The target is a prolyl-tRNA synthetase associated domain-containing protein from Micrococcales.

Target sequence: MTAAEHFEGNEAEQRRLLLDYLAKAGIQTTPIVEYPAHSSIEEGKHLRGDLPGTFTKNLLLKDKKGGLFFVTAYEDTDIDLKALHTKIGARGRLGFASIETMIERLRVVPGTATPLALFHDTDREITLVIDQALEGADQLNFHPMSHTGSIGISWAGFSAFAAASGHEPVVVDLTATAEVA

Starting minibinder: MSLFKNWFYFFQELEYMLRQFERFEDDDDDDEDDYEEYAAEIEEYIEVFEELFKDNPEAMKVVRKLKRRLRNR

In silico complex, binder last:
Amino acid sequence: MTAAEHFEGNEAEQRRLLLDYLAKAGIQTTPIVEYPAHSSIEEGKHLRGDLPGTFTKNLLLKDKKGGLFFVTAYEDTDIDLKALHTKIGARGRLGFASIETMIERLRVVPGTATPLALFHDTDREITLVIDQALEGADQLNFHPMSHTGSIGISWAGFSAFAAASGHEPVVVDLTATAEVA
Amino acid sequence: MSLFKNWFYFFQELEYMLRQFERFEDDDDDDEDDYEEYAAEIEEYIEVFEELFKDNPEAMKVVRKLKRRLRNR
């Protein structure tokens, strides 16, 4: 199964499921903002530039024992993947989860990754790791299960989502220690 | 539909992955299997990017550049 096959006809349903989950959990969000189409990387950066809030970087990682870690960081945090396992209790150095795993566990693909997809992890098998730089943010911006939009949620709202979905976060300083070397 | 939509975020993810791969140093007991595993994971992501955006000439220029960076490390 290709990522293109997974995208078609699926994102609208996934967005609806997420919004229903958030509403039932009583979690406040902004309206979803749709990104317009863009023709270049630089245009894409510009088109989101006036949206308020803190943008994030989101990765699904795996350790050497098959443990899964969803990492949510401030977009500008330079995460040193080689060293990250020592900060979060992972078993050996981290790699990138397969696209099949992202689809099966979270119903997302690269480019649409969001910690809000953790509502699908009902067995609580994925560890949520959060950049401490995000604590207290008035508005964090995430994909809403679809690649065309952004949904805003406060730190308090996101913490409530983490609790409702059963993913007590590991909050760490993700700043790369090798940055100065 | 516009084939340019939303490839910015996928590209950001690939760029991060390649920077991590390029930072990987093989010193002492650094595992050469880790290099091979990283490369295979990145290649999978690049192939997905290519499939999604194959009709976009600007994206395909990026794909070729990313593939060269992966092979040269």

Nothing here was measured in an experiment: all structures and binding effects are computational predictions.

The first design makes two binder mutations, K5R and Y45I. K5 rests against target A37, while Y45 lies on target I99 and P110 and hydrogen-bonds to the A97 backbone. The pair is predicted to be damaging. R5 adds a backbone hydrogen bond to target H38, and I45 keeps both nonpolar partners but cannot bond to A97. That missing bond may explain the loss.

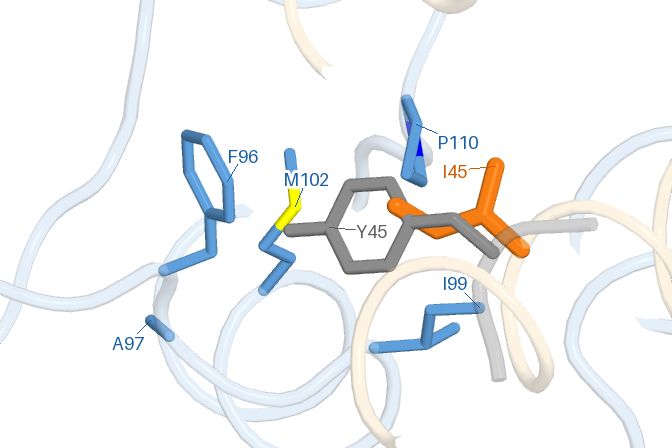
Y45I near target A97, I99 and P110, with the old side chain in gray, the new one in orange and target residues in blue. Dashes in these pictures mark polar contacts in a single prediction; a bond that most other predictions lack is treated as absent in the text.

F4I, Y38H and V48L come next. F4 grazes target H38, Y38 contacts target L81, G95 and the L94 backbone, and V48 meets target A3 and I99. The design ranks level with the parent sequence, which stays. I4 finds target F7 and E8 and L48 reaches P110, perhaps offsetting the near loss of contact at H38 of the binder.

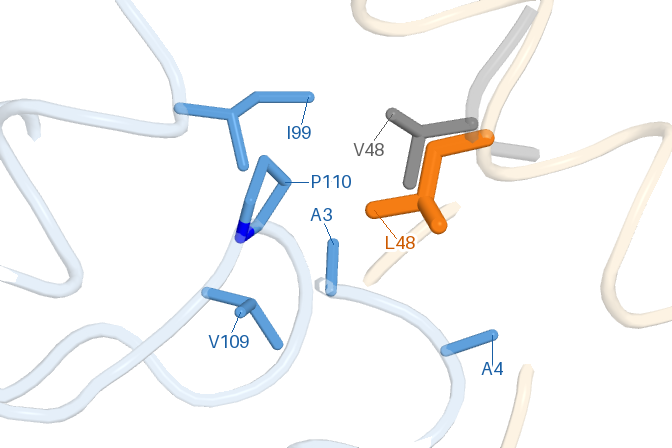
V48L beside target A3, I99 and P110.

M17A shortens a side chain that sits on target F96, and D30N changes a loop residue with no lasting target contact. Together they are expected to hurt. N30 hydrogen-bonds to target R93 and A17 still touches F96, but binder Y16 loses F96 and Y38 loses L81. Thinner coverage of this hydrophobic patch is a plausible cause.

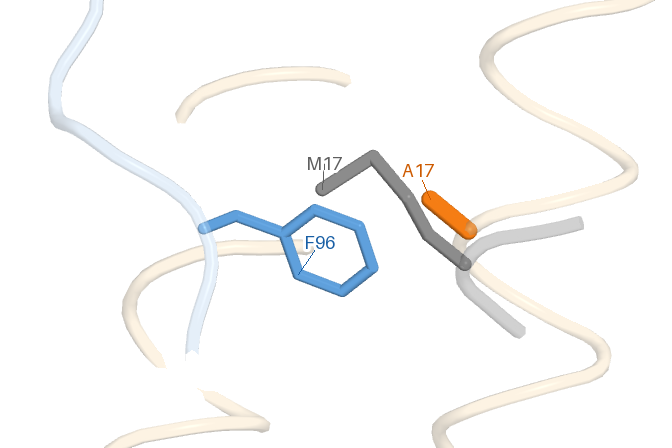
M17A next to target F96.

N6L, Y9V and Y16Q all fall in the binder's first helix. On the target, N6 contacts H147 and T148, Y9 meets Y35, R48 and H143, and Y16 covers L59, I79 and F96. This design underperforms in silico. L6 keeps only H147, V9 only H143, and Q16 trades its hydrophobic partners for a hydrogen bond to K57. Uncovering that nonpolar surface may be the main cost.

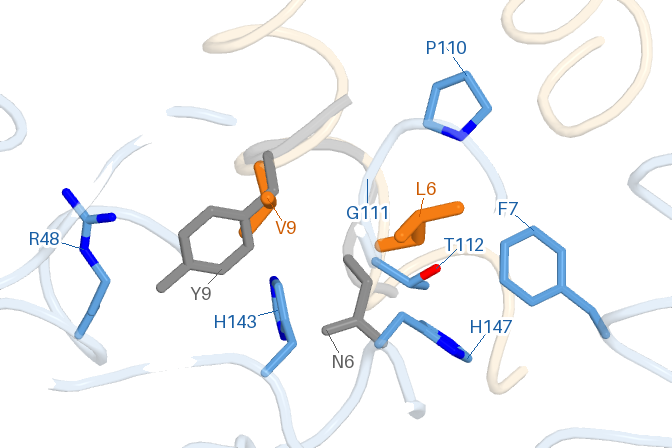
N6L and Y9V with target R48, H143 and H147.

In the second helix, Y38M replaces the tyrosine on target L81 and G95, while E41D shortens an acid that engages target K62, G95 and F96. The result is a predicted gain, and this becomes the parent sequence. D41 retains the K62 salt bridge and the hydrogen bond to the F96 backbone. M38 settles on F96, as does binder I42. Slimmer side chains may let the helix fit around that ring, though neither mutation can be credited alone.

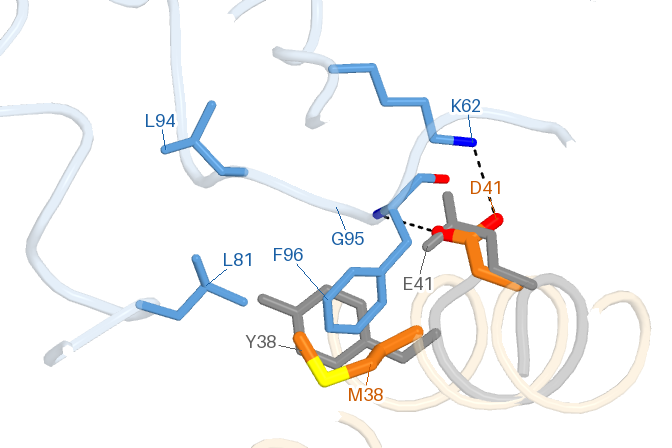
E41D and Y38M around target K62, L81 and F96.

The next design combines W7H with the reversal M38Y. W7 lies along target H38, S40 and I41, and M38 is on target F96. It ranks lower. Y38 touches both L81 and F96, but H7 has no stable partner, suggesting that the smaller, more polar ring cannot replace tryptophan's broad surface.

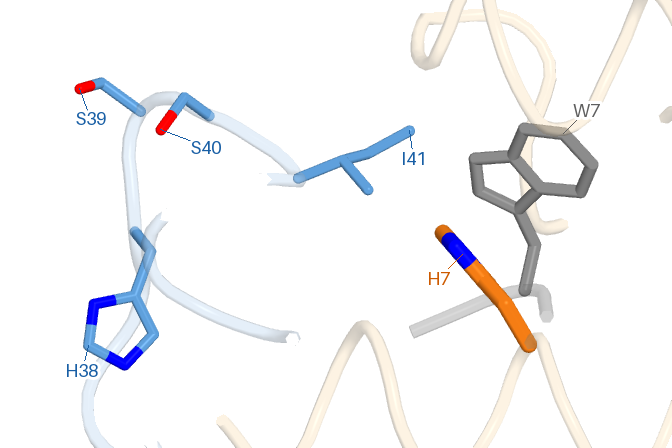
W7H alongside target H38, S40 and I41.

D30W and D41W swap two acids for tryptophans. In the parent sequence, D30 pairs with target K82 and R93, and D41 with target K62. A large loss is predicted. W30 holds no contact, while W41 stays on F96 and bonds to the A97 backbone. Both give up their salt bridges, probably leaving this basic side of the target poorly matched.

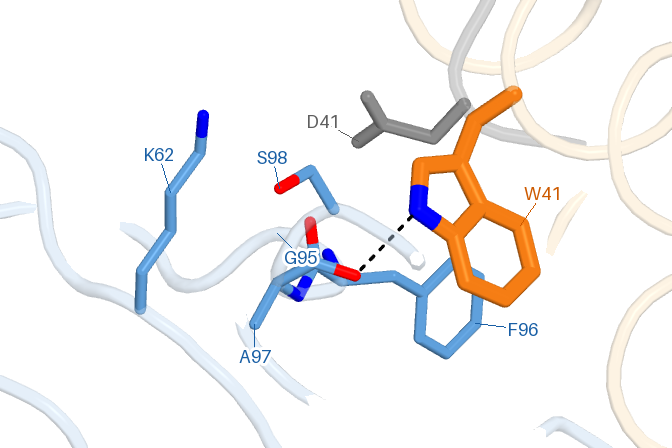
D41W among target K62, F96 and A97.

F8K acts alone, replacing a ring that touches target H38, I41, G44 and K45. It is predicted to be advantageous and joins the parent sequence. K8 lies against target H38 and S39, while binder Y9 gains H38 and H147 and F10 gains I99. A flexible, polar side chain may suit this polar loop and let the helix sit better.

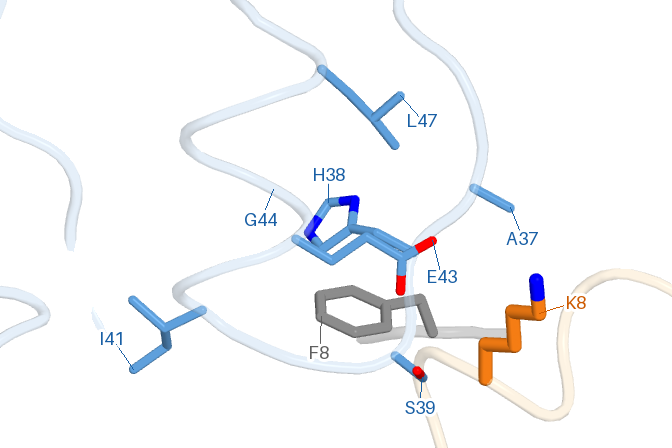
F8K near target H38, S39 and I41.

Q12S trims a residue resting on target S39 and S40, and M17F puts a ring in place of the methionine on target F96. The design underperforms in silico. F17 adds target L59, but S12 loses contact and the binder shifts position. Either the short serine or the rigid ring could be responsible.

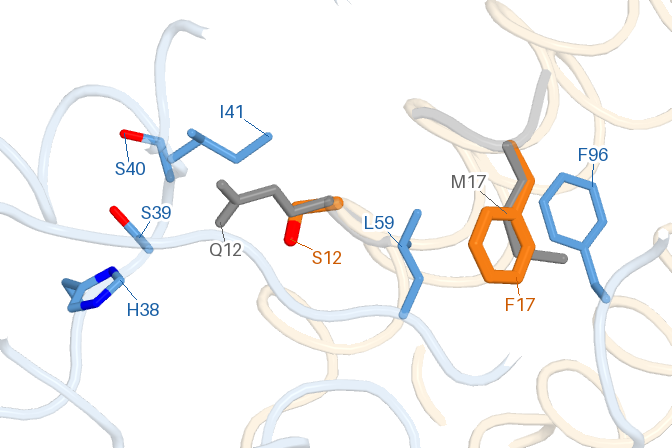
Q12S and M17F with target S39, S40, L59 and F96.

E13N changes a residue lying on target P110, and D27E lengthens a loop acid paired with target K82. This design ranks far lower. E27 preserves the salt bridge, whereas N13 leaves P110 to hydrogen-bond with the N58 backbone. Binder F10 also comes off I99 and P110, so disruption of that hydrophobic patch seems the likelier cause.

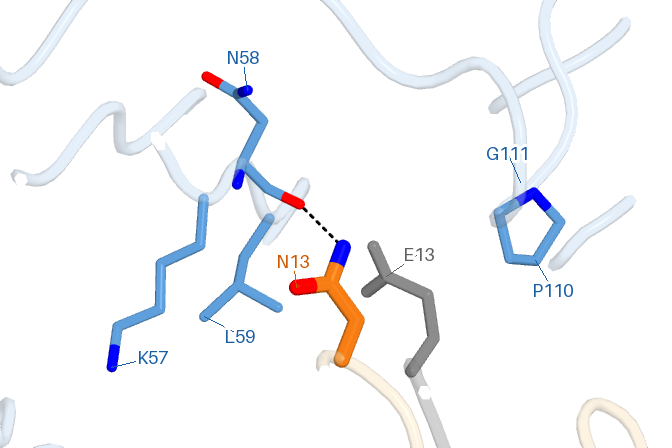
E13N near target N58, P110 and G111.

Y9S, R23K and F24L are tried together. On the target, Y9 touches A37, H38, G111 and H147, R23 pairs with D78, and F24 leans on K82. The set is predicted to be tolerated, leaving the parent sequence in place. S9 hydrogen-bonds to H147, K23 keeps the salt bridge and L24 stays on K82. Each replacement seems to preserve enough of the old role.

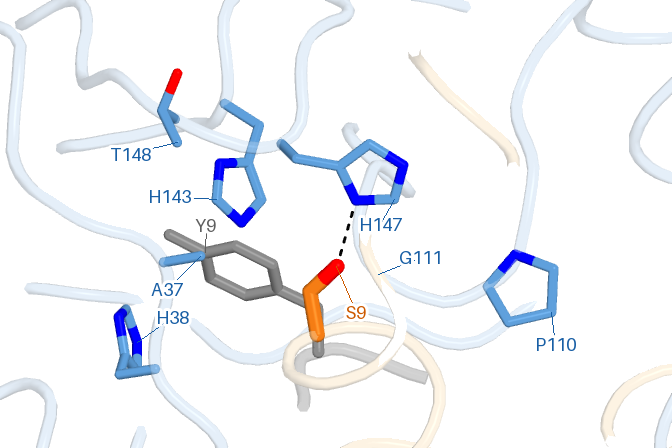
Y9S with target H38, G111 and H147.

V48L returns on its own, enlarging a valine that now touches only target I99. It is expected to hurt. L48 adds target A3 and P110, but binder F10 loses I99. The leucine may crowd out a useful neighbor, a cost that the earlier design could have masked or avoided.

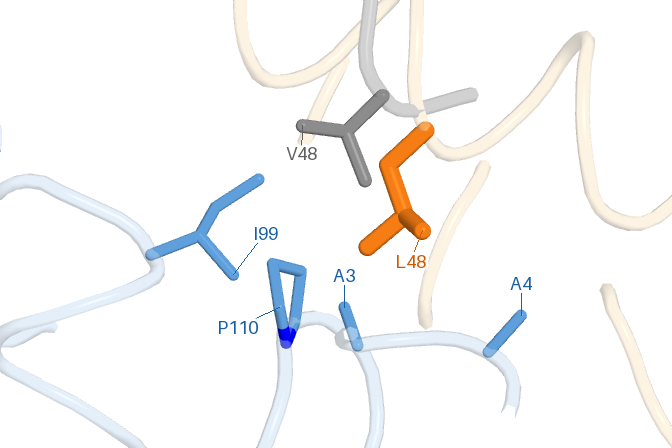
V48L among target A3, A4, I99 and P110.

Another design combines N6Y, Y9S and Y16F. N6 hydrogen-bonds to target H147, Y9 spans target A37, H38, G111 and H147, and Y16 lies on target K57 and L59. No real change is predicted, so the parent sequence stays. Y6 covers H147 and T148, S9 keeps only G111, and F16 adds I79, L81 and F96. The hydroxyl at position 16 appears dispensable, although gains and losses could be cancelling.

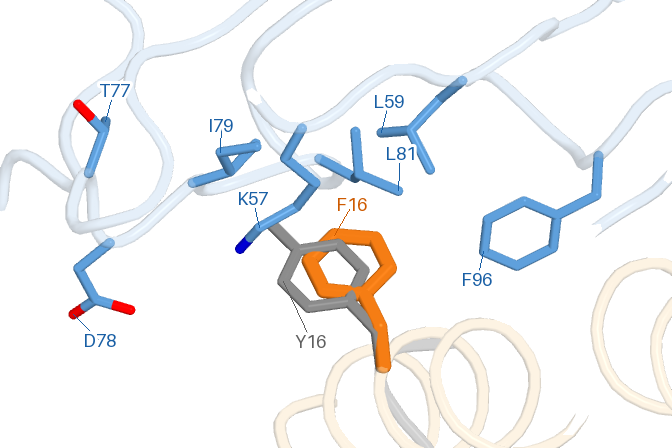
Y16F with target K57, L59, I79, L81 and F96.

N6Y is then joined by Q12M and E15R. N6 is bonded to target H147, Q12 sits on target S39 and S40, and E15 has no persistent contact. This design outperforms the parent sequence in silico and replaces it. Y6 rests on H147, M12 moves onto I41 and R15 brushes I41 and E42. Binder W7 also gains I41, and R19 pairs with target D78. A hydrophobic cluster around I41 may drive the gain, helped by removing an acid near E42, but the contributions cannot be separated.

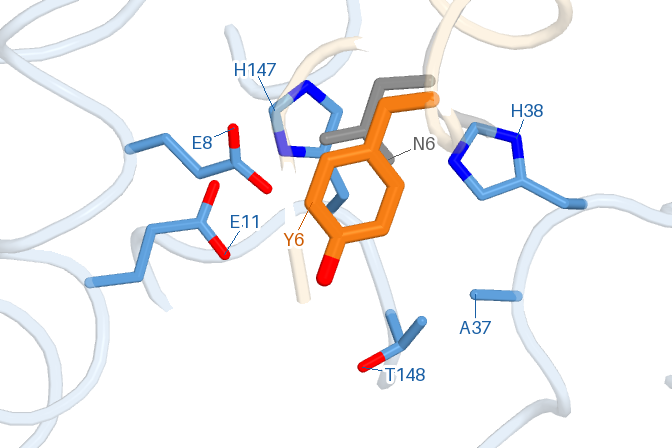
N6Y near target H38, H147 and T148.

Y9A removes a ring from target G111 and H147, while F24W enlarges the one on target K82. The ranking is essentially unchanged, and neither is kept. A9 retains G111 and W24 adds R93. The binder shifts, with Y6 gaining target V109 and P110 as W7 and F11 lose I41, perhaps an even trade.

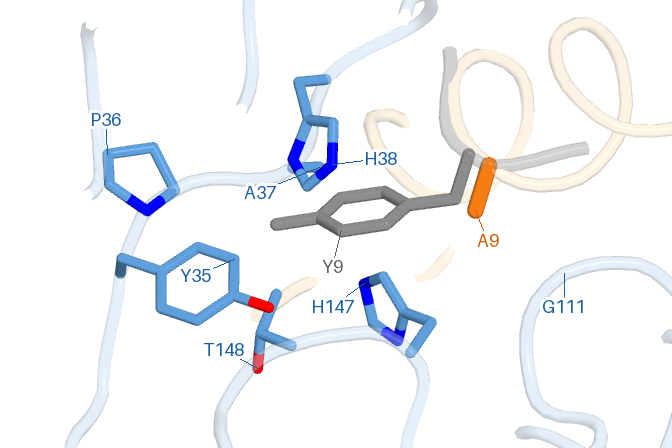
Y9A beside target G111 and H147.

D26E alters a loop residue with no stable target contact. Its companion, Y45E, replaces a ring that spans target A97, S98, I99, M102 and P110. The pair is predicted to be severely damaging. E26 still makes no lasting contact, E45 keeps only S98 and a bond to the I99 backbone, and the binder shifts. Putting a charge on a largely hydrophobic surface is the probable reason.

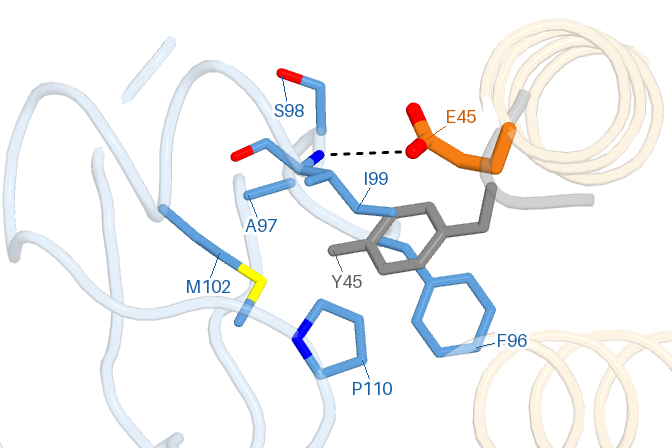
Y45E with target A97, S98, I99, M102 and P110.

The best design carries N6Y, F8K, Q12M, E15R, Y38M and E41D. It ranks far above the start in silico, with a confidently predicted interface.

Final sequence: MSLFKYWKYFFMELRYMLRQFERFEDDDDDDEDDYEEMAADIEEYIEVFEELFKDNPEAMKVVRKLKRRLRNR

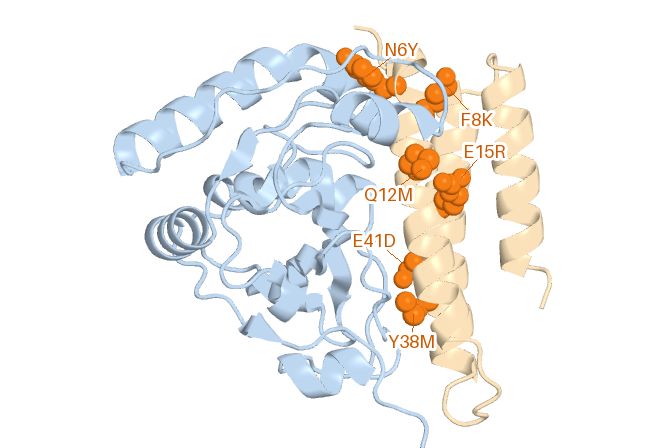
The final complex, with the target in pale blue, the binder in pale orange and side chains that differ from the start as orange spheres.

The predictions favor a binder that covers three hydrophobic areas of this target. Binder M17, M38 and I42 surround target F96, with an aromatic residue at 16 on nearby L59. Binder F10, E13, Y45 and a compact V48 cover target I99 and P110, with Y45 also bonding to the A97 backbone. Binder W7, F11 and M12 gather on target I41.

Around these areas, the models favor polar partners: lysine over phenylalanine at binder position 8, acids at 34, 37 and 41 facing target K62, K64 and R93, and a basic residue near target D78. Positions 9 and 24 appear permissive. The changes to avoid, mostly inferred from combined mutations, are removing the tyrosine at 45, shortening 7 or 13, replacing the methionine at 17, swapping salt-bridging acids for bulky rings, and enlarging 48 where it may crowd F10.